The target was the putative nitrogen regulatory protein P-II from Thermotogae.

Target sequence: MSDVCAIIAIVERGRAEEIVKAARAAGARGATVSFGRGTSDNEIKKFLHINVESSKEIILILTKRSDLDGIFQAVVDSGKLEEEGKGIAFVLDVPKMVGRL

Starting minibinder sequence: DDDDKEYKYKGEATHFNFRTDKRRRATYDVEYKKRGDTVYVRATINGKEVEFELTVSSKDPRVILLAVIIAVLLAIQLIYYLNN

A model of the two together, with the target as the first chain:
């Protein structure tokens, strides 16, 4: 059973760097930041009308459950996510993860 | 009743390793299809393939895509975490 949690934050473009720095200061070991724009996103955009492509950044932080509260609070504070329209953050359990190259 | 429709999505990500101060850029190219509650994903991350399955009960294509993107970001995070 994995003791790993995933923090997901979805924020406006340009805000992720500050959030990543705050997460690092709170003890995060790493972060992955993505945005969904690519060379062929037109098909997805036309079909789904997903606003994630329109200037949002998605931040993923894997952390131990014991570190979760501190890191999550740092993400919320630095992103001002309690303010309306600033973005959202949530936590997922990671019961299993398999990924090798 | 699920058709064999395949969906494609491309994106870019940056992985930050705070232990080593390394930043790694990844491009990802994802193909996925849903059969029942199972989403089959084939992702190419920086030219390397990974395959996995997700359970997604929603039929909303936006929820399915979000779940797929999150899973790919998890894979990227894990790959770079393990390679450091």
């Amino acid at each position: 059973m994995s003791d790993v949690c995933a923090i997901i934050a979805i924020v406006e473009r340009g805000r992720a760097e500050e959030i990543v720095k705050a997460a690092r200061a709170a003890g995060a070991r790493g972060a992955t930041v993505s945005f969904g724009r690519g060379t062929s996103d037109n098909e997805i955009k036309k079909f789904l009308h997903i606003n994630v492509e329109s200037s949002k950044e998605i931040i993923l932080i894997l952390t131990k459950r014991s570190d979760l509260d501190g890191i999550f609070q740092a993400v919320v504070d630095s992103g001002k996510l309690e303010e309306e329209g600033k973005g959202i953050a949530f936590v997922l359990d990671v019961p299993k993860m398999v990924g090798r190259l | 009743d699920d058709d064999d429709k395949e969906y494609k999505y491309k994106g870019e990500a940056t992985h930050f390793n705070f232990r080593t101060d390394k930043r790694r850029r990844a491009t990802y190219d994802v193909e996925y299809k849903k059969r029942g509650d199972t989403v089959y994903v084939r992702a190419t991350i920086n030219g390397k393939e990974v395959e996995f399955e997700l359970t997604v009960s929603s039929k909303d294509p936006r929820v399915i895509l979000l779940a797929v993107i999150i899973a790919v970001l998890l894979a990227i995070q894990l790959i770079y975490y393990l390679n450091n």

Every structure and outcome described here was computed, and none was measured in a laboratory.

The first round introduced Lys10→Thr/Phe18→Leu into the binder, and binding was predicted to resemble that of the parent (the best design so far), which was retained. From a binder loop, Phe18 lay against target Val20, Arg24 and the stretch from Ala28 to Ala31. Leucine, also hydrophobic, kept all but Ala31, which may explain the tolerance. On the binder's first strand, Thr10 formed a backbone hydrogen bond with target Gly38.

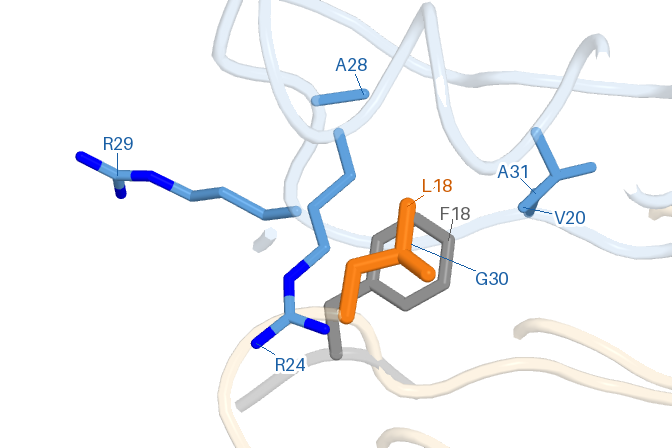
Phe18→Leu beside target Val20, Arg24 and Ala28 to Ala31, with the old side chain in gray, the new one in orange and target residues in blue. Dashes in these pictures mark polar contacts in a single prediction; the discussion ignores those that don't recur across predictions.

With Ser57→Lys/Arg62→Val/Leu74→Phe in place, the binder was expected to bind better, and this variant became the parent. On the binder helix, Val62 met target Phe47, whereas arginine had only grazed Ile50. Phe74 kept leucine's contacts with target Leu60 and Leu62 and also reached Ala6 and Val94. Loop position 57 stayed clear of the target. Added nonpolar contact was a likely cause, although no single mutation could be credited.

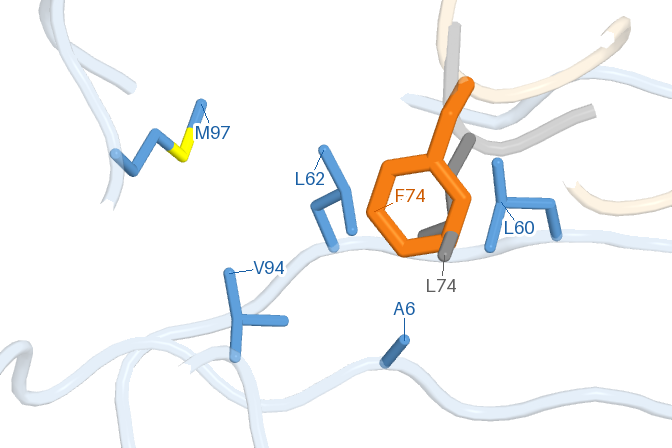
Leu74→Phe among target Ala6, Leu60, Leu62, Val94 and Met97.

Once Leu65→Phe was in the sequence, predicted affinity was higher, and the mutation was carried forward. Leucine at this helix position had only brushed target Ile44, while the larger ring rested against it, probably burying more hydrophobic surface. The binder's first strand also adjusted, with the backbone of Lys8 bonding to target Thr39 and that of Lys10 trading Thr39 for Arg37.

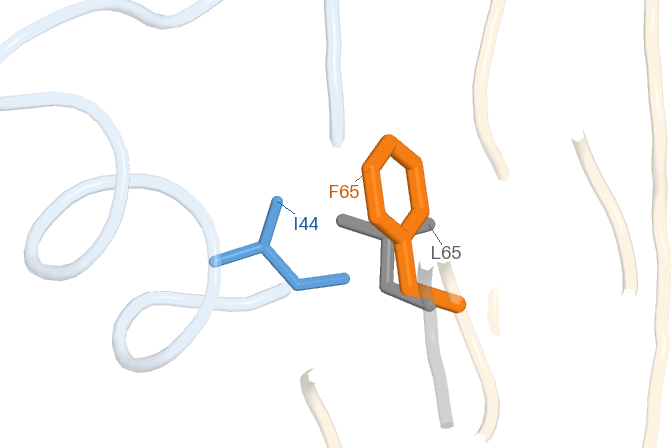
Leu65→Phe next to target Ile44.

Binding by the Phe18→Glu variant was predicted to trail far behind that of the parent. Glutamate kept the backbone hydrogen bond and contact with target Arg29 but lost the rest of the ring's patch, including Val20 and Arg24. It formed no salt bridge with either arginine, suggesting that this site favored nonpolar bulk despite the positive charges nearby.

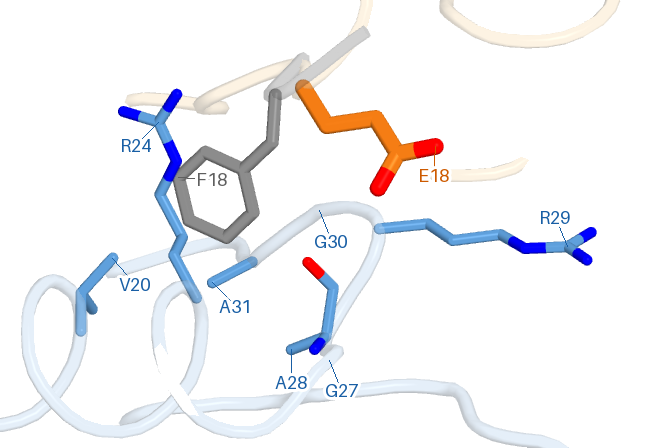
Phe18→Glu near target Val20, Arg24 and Gly27 to Ala31.

Carrying Phe65→Gln/Leu66→Ile/Phe74→Leu, the binder was expected to bind worse. All three helix positions gave something up. Polar Gln65 left target Ile44, Ile66 kept target Ile10 but lost Phe47, and Leu74 touched target Leu60 and Leu62 without reaching Ala6 or Met97. Thinner hydrophobic coverage plausibly explained the decline.

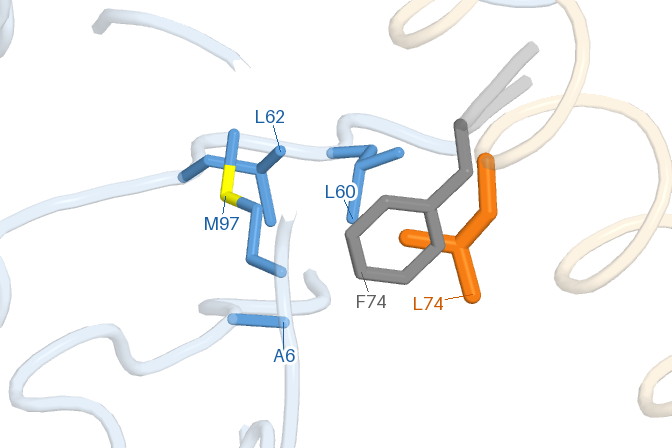
Phe74→Leu among target Ala6, Leu60, Leu62 and Met97.

After Phe18→His/Tyr28→Ser, predicted affinity was much lower, and the binder could not be placed reliably on the target. The mutations put a more polar ring in the hydrophobic loop position and removed a second-strand tyrosine that had lain against target Ser34 and hydrogen-bonded to it. Either loss could have contributed.

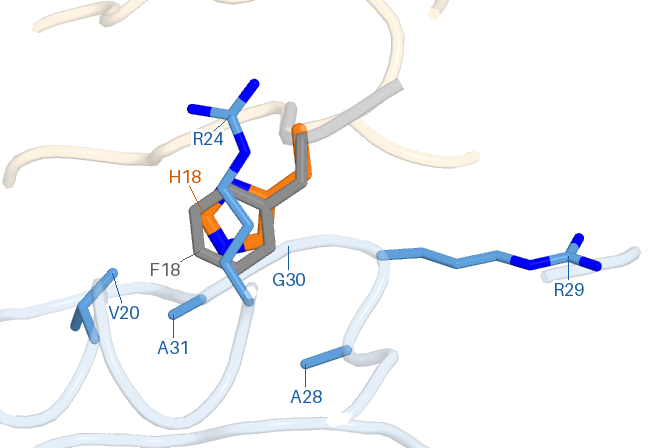
Phe18→His with target Val20, Arg24 and Ala28 to Ala31.

Modelled binding by the Asp21→Gly/Ile64→Val/Phe65→Leu variant fell short of the parent's. Gly21, on the binder's second strand, abolished a salt bridge with target Arg24, while position 64 made no lasting contact in either form. Leu65 again only skimmed target Ile44, and the backbone bond from binder Lys8 to target Thr39 disappeared, reversing gains that had accompanied the ring.

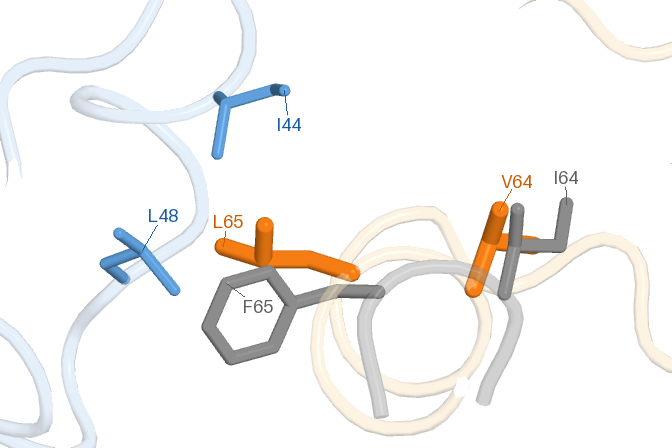
Phe65→Leu and Ile64→Val near target Ile44 and Leu48.

With Phe65→Asn alone, the binder was expected to bind worse. The small amide lost target Ile44 and scarcely reached Leu48, and the binder's first strand lost backbone bonds to target Thr39 and Arg37. Together with the leucine and glutamine variants, this suggested that position 65 benefited from both size and hydrophobicity.

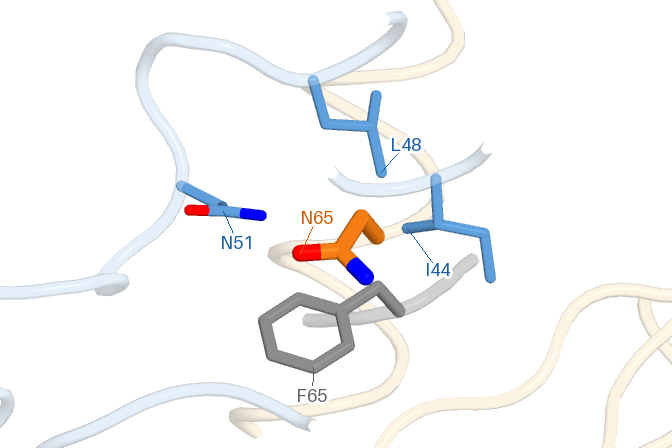
Phe65→Asn near target Ile44, Leu48 and Asn51.

Once Glu12→Lys/Ala13→Tyr/Phe18→Ser was introduced, computed affinity dropped sharply. On the first strand, Lys12 still paired with target Phe35 but lost glutamate's salt bridge to Arg37 and the bond to Ser34. Tyr13 lay against target Thr32, whereas alanine had touched Ser34. Ser18 hydrogen-bonded to the backbone of target Ala28 but left most of the ring's patch uncovered, a probable contributor given the glutamate result.

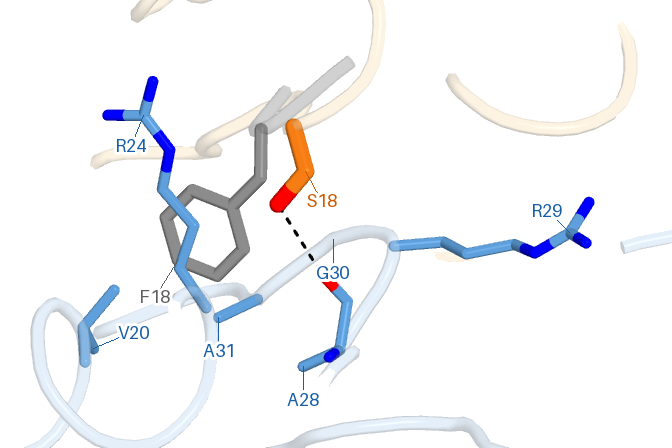
Phe18→Ser beside target Val20, Arg24 and Ala28 to Ala31.

The Lys5→Ile/Phe74→Ile/Gln77→Tyr variant was predicted to bind about as well as the parent, which was kept. Ile5 forfeited a salt bridge with target Asp41, and Ile74 lost target Ala6 and Met97. Further along the helix, Tyr77 exchanged glutamine's hydrogen bond to target Thr32 for one to the Gly30 backbone and spread over Ala31, Leu60 and Leu62. These gains and losses may have cancelled.

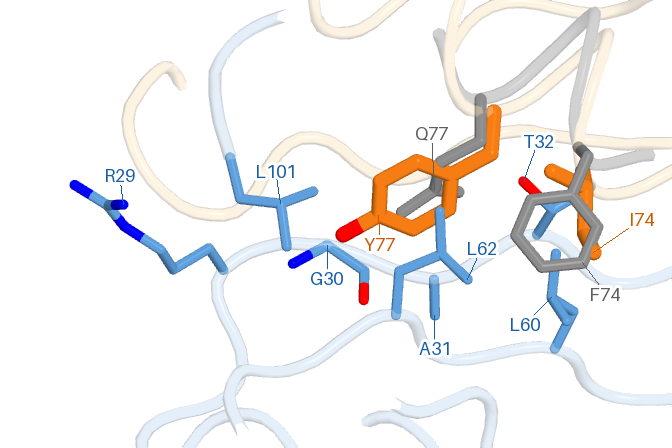
Gln77→Tyr and Phe74→Ile near target Arg29 to Thr32, Leu60 and Leu62.

With Lys8→Tyr/Tyr28→Leu in place, the binder was expected to bind far worse, and no dependable arrangement of the complex emerged. Lys8 had bonded to target Thr39 through its backbone, which tyrosine could in principle also do, whereas Leu28 lacked the hydroxyl to bond with target Ser34. Both variants without Tyr28 had fared very poorly, pointing to a role in binding or folding, although neither isolated it.

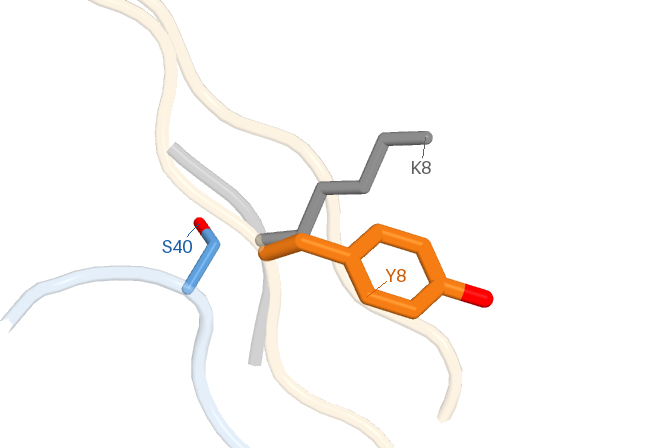
Lys8→Tyr near target Ser40, with the variant laid onto the parent's pose.

After Tyr9→Gln/Glu53→Gly/Ile69→Met, predicted affinity was lower. Tyr9 had rested on target Gly36 and bonded to its backbone, while glutamine only grazed Thr39. The same binder strand lost bonds to target Gly38 and Ser34, which perhaps outweighed the closer contact of helix residue Met69 with target Ile58. Binder position 53 stayed off the interface, although glycine might have destabilized its strand.

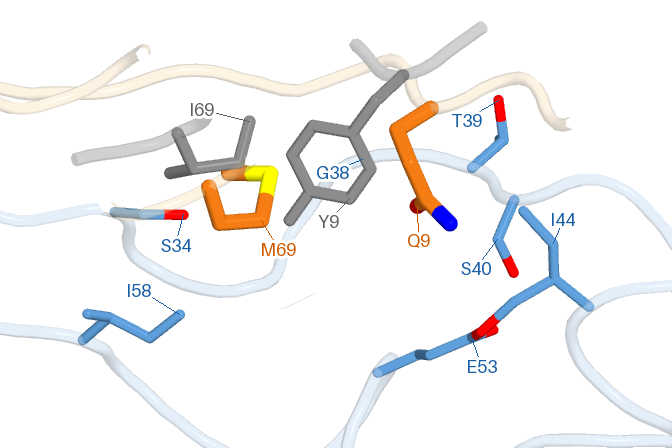
Tyr9→Gln and Ile69→Met near target Ser34, Gly38 to Ser40, Ile44 and Ile58.

Binding by the Ile70→Gln variant was predicted to be weaker than the parent's. From the helix, isoleucine had nestled against target Ile8, Phe90 and Leu92. Glutamine lost Phe90 and set a polar amide against the remaining nonpolar side chains, where it was probably costly to strip of water.

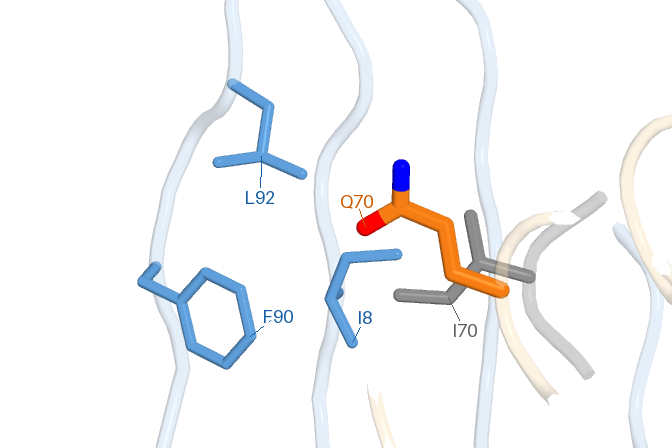
Ile70→Gln against target Ile8, Phe90 and Leu92.

Carrying Lys48→Glu/Gln77→Asp, the binder was expected to bind better, and both mutations passed into the new parent. Asp77 hydrogen-bonded to target Thr32 and touched Leu62, just as glutamine had. Position 48, on the binder's fourth strand, had no persistent target contact before or after. The contacts therefore did not explain the improvement.

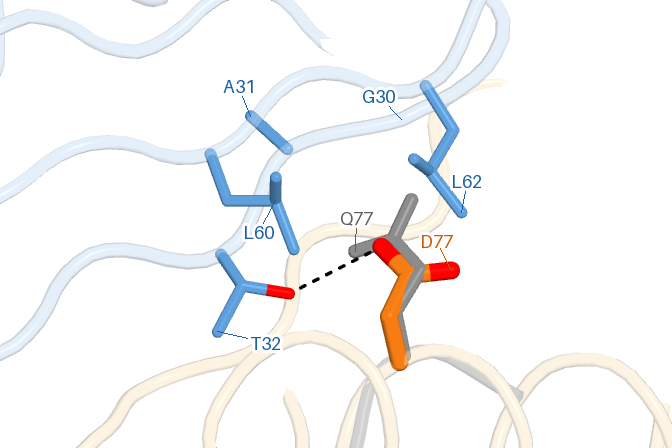
Gln77→Asp near target Gly30 to Thr32, Leu60 and Leu62.

Once His15→Asn/Arg19→Phe/Asp21→Trp was in the sequence, predicted affinity was far lower. Asn15 preserved the first strand's hydrogen bond to target Thr32, and Phe19 replaced a like-charge approach to target Arg29 with close contact. However, Trp21 lay against target Arg24 without aspartate's salt bridge, and binder Phe18 lost its bond to Arg24 and its contact with Ala31. The bulky newcomers may have disturbed this loop.

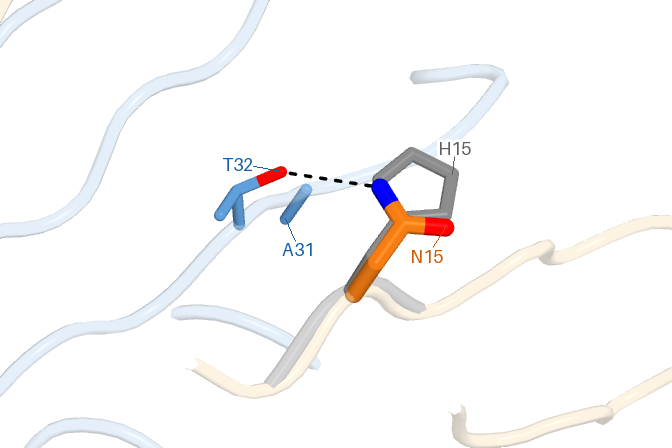
His15→Asn beside target Ala31 and Thr32.

Computed binding by the Arg23→Tyr/Asp77→Glu variant trailed that of the parent. Position 23, on the second strand, had no stable target contact in either form, and Glu77 kept target Thr32 and Leu62. Elsewhere, binder Phe16 lost target Val20 and binder Leu73 lost target Leu60. The longer acid might have shifted the fit, but the contacts did not establish a cause.

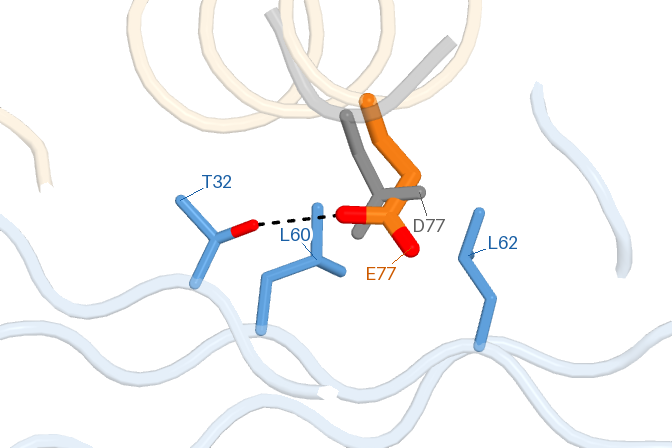
Asp77→Glu near target Thr32, Leu60 and Leu62.

With Glu12→Leu/Phe18→Ile/Tyr81→Glu in place, the binder was expected to bind worse. Leu12 kept glutamate's contacts with target Ser34 and Phe35, and Glu81, on the helix, gained a salt bridge with target Arg29. Ile18, however, lost target Val20, Ala31 and the bond to Arg24. Leucine had reached Val20 in the first round, so side-chain shape may have mattered here as well as hydrophobicity.

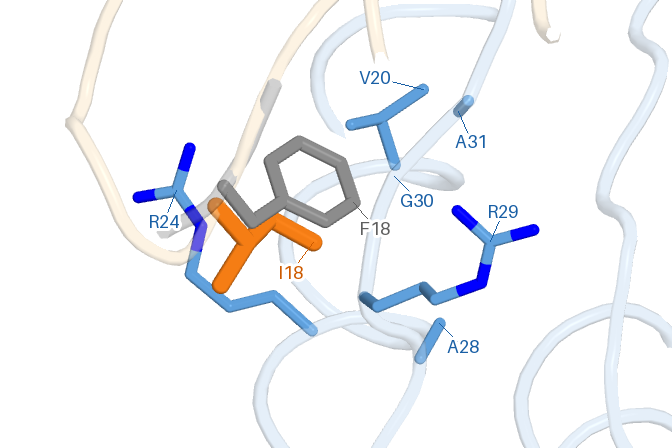
Phe18→Ile beside target Val20, Arg24 and Ala28 to Ala31.

The best design was thus the parent established in round fourteen, carrying Lys48→Glu/Ser57→Lys/Arg62→Val/Leu65→Phe/Leu74→Phe/Gln77→Asp. Its interface was modelled with confidence, and it was predicted to bind far better than the starting design.

Final sequence: DDDDKEYKYKGEATHFNFRTDKRRRATYDVEYKKRGDTVYVRATINGEEVEFELTVKSKDPVVIFLAVIIAVLFAIDLIYYLNN

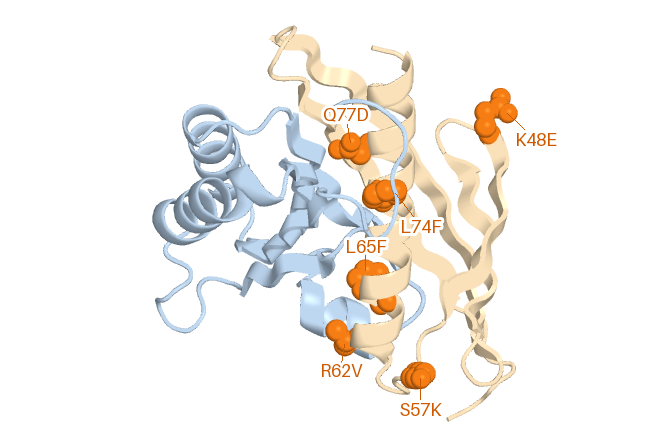
The whole final complex, with the target in pale blue, the binder in pale orange and side chains that differ from the start as orange spheres.

Overall, the predictions favored a binder whose first strand paired with the target backbone from Ala31 to Thr39, with Tyr9 against target Gly36 and a neighboring Tyr28 bonded to target Ser34. Binder position 18 needed a large hydrophobic side chain spanning target Val20, Arg24 and Ala28 to Ala31, with phenylalanine or leucine serving best. Nearby, designs that kept the salt bridge from Asp21 to target Arg24 fared better than those that lost it.

On the binder helix, the predictions favored phenylalanine at 65 against target Ile44 or Leu48, and isoleucine at 70 against target Ile8, Phe90 and Leu92. With less certainty, because they arrived alongside other mutations, they favored valine at 62 by target Phe47, phenylalanine at 74 by target Leu62 and Val94, and aspartate at 77 bonded to target Thr32. They argued against polar residues at binder positions 18, 65 and 70, and for caution in replacing either tyrosine or crowding positions 19 and 21 with aromatic rings.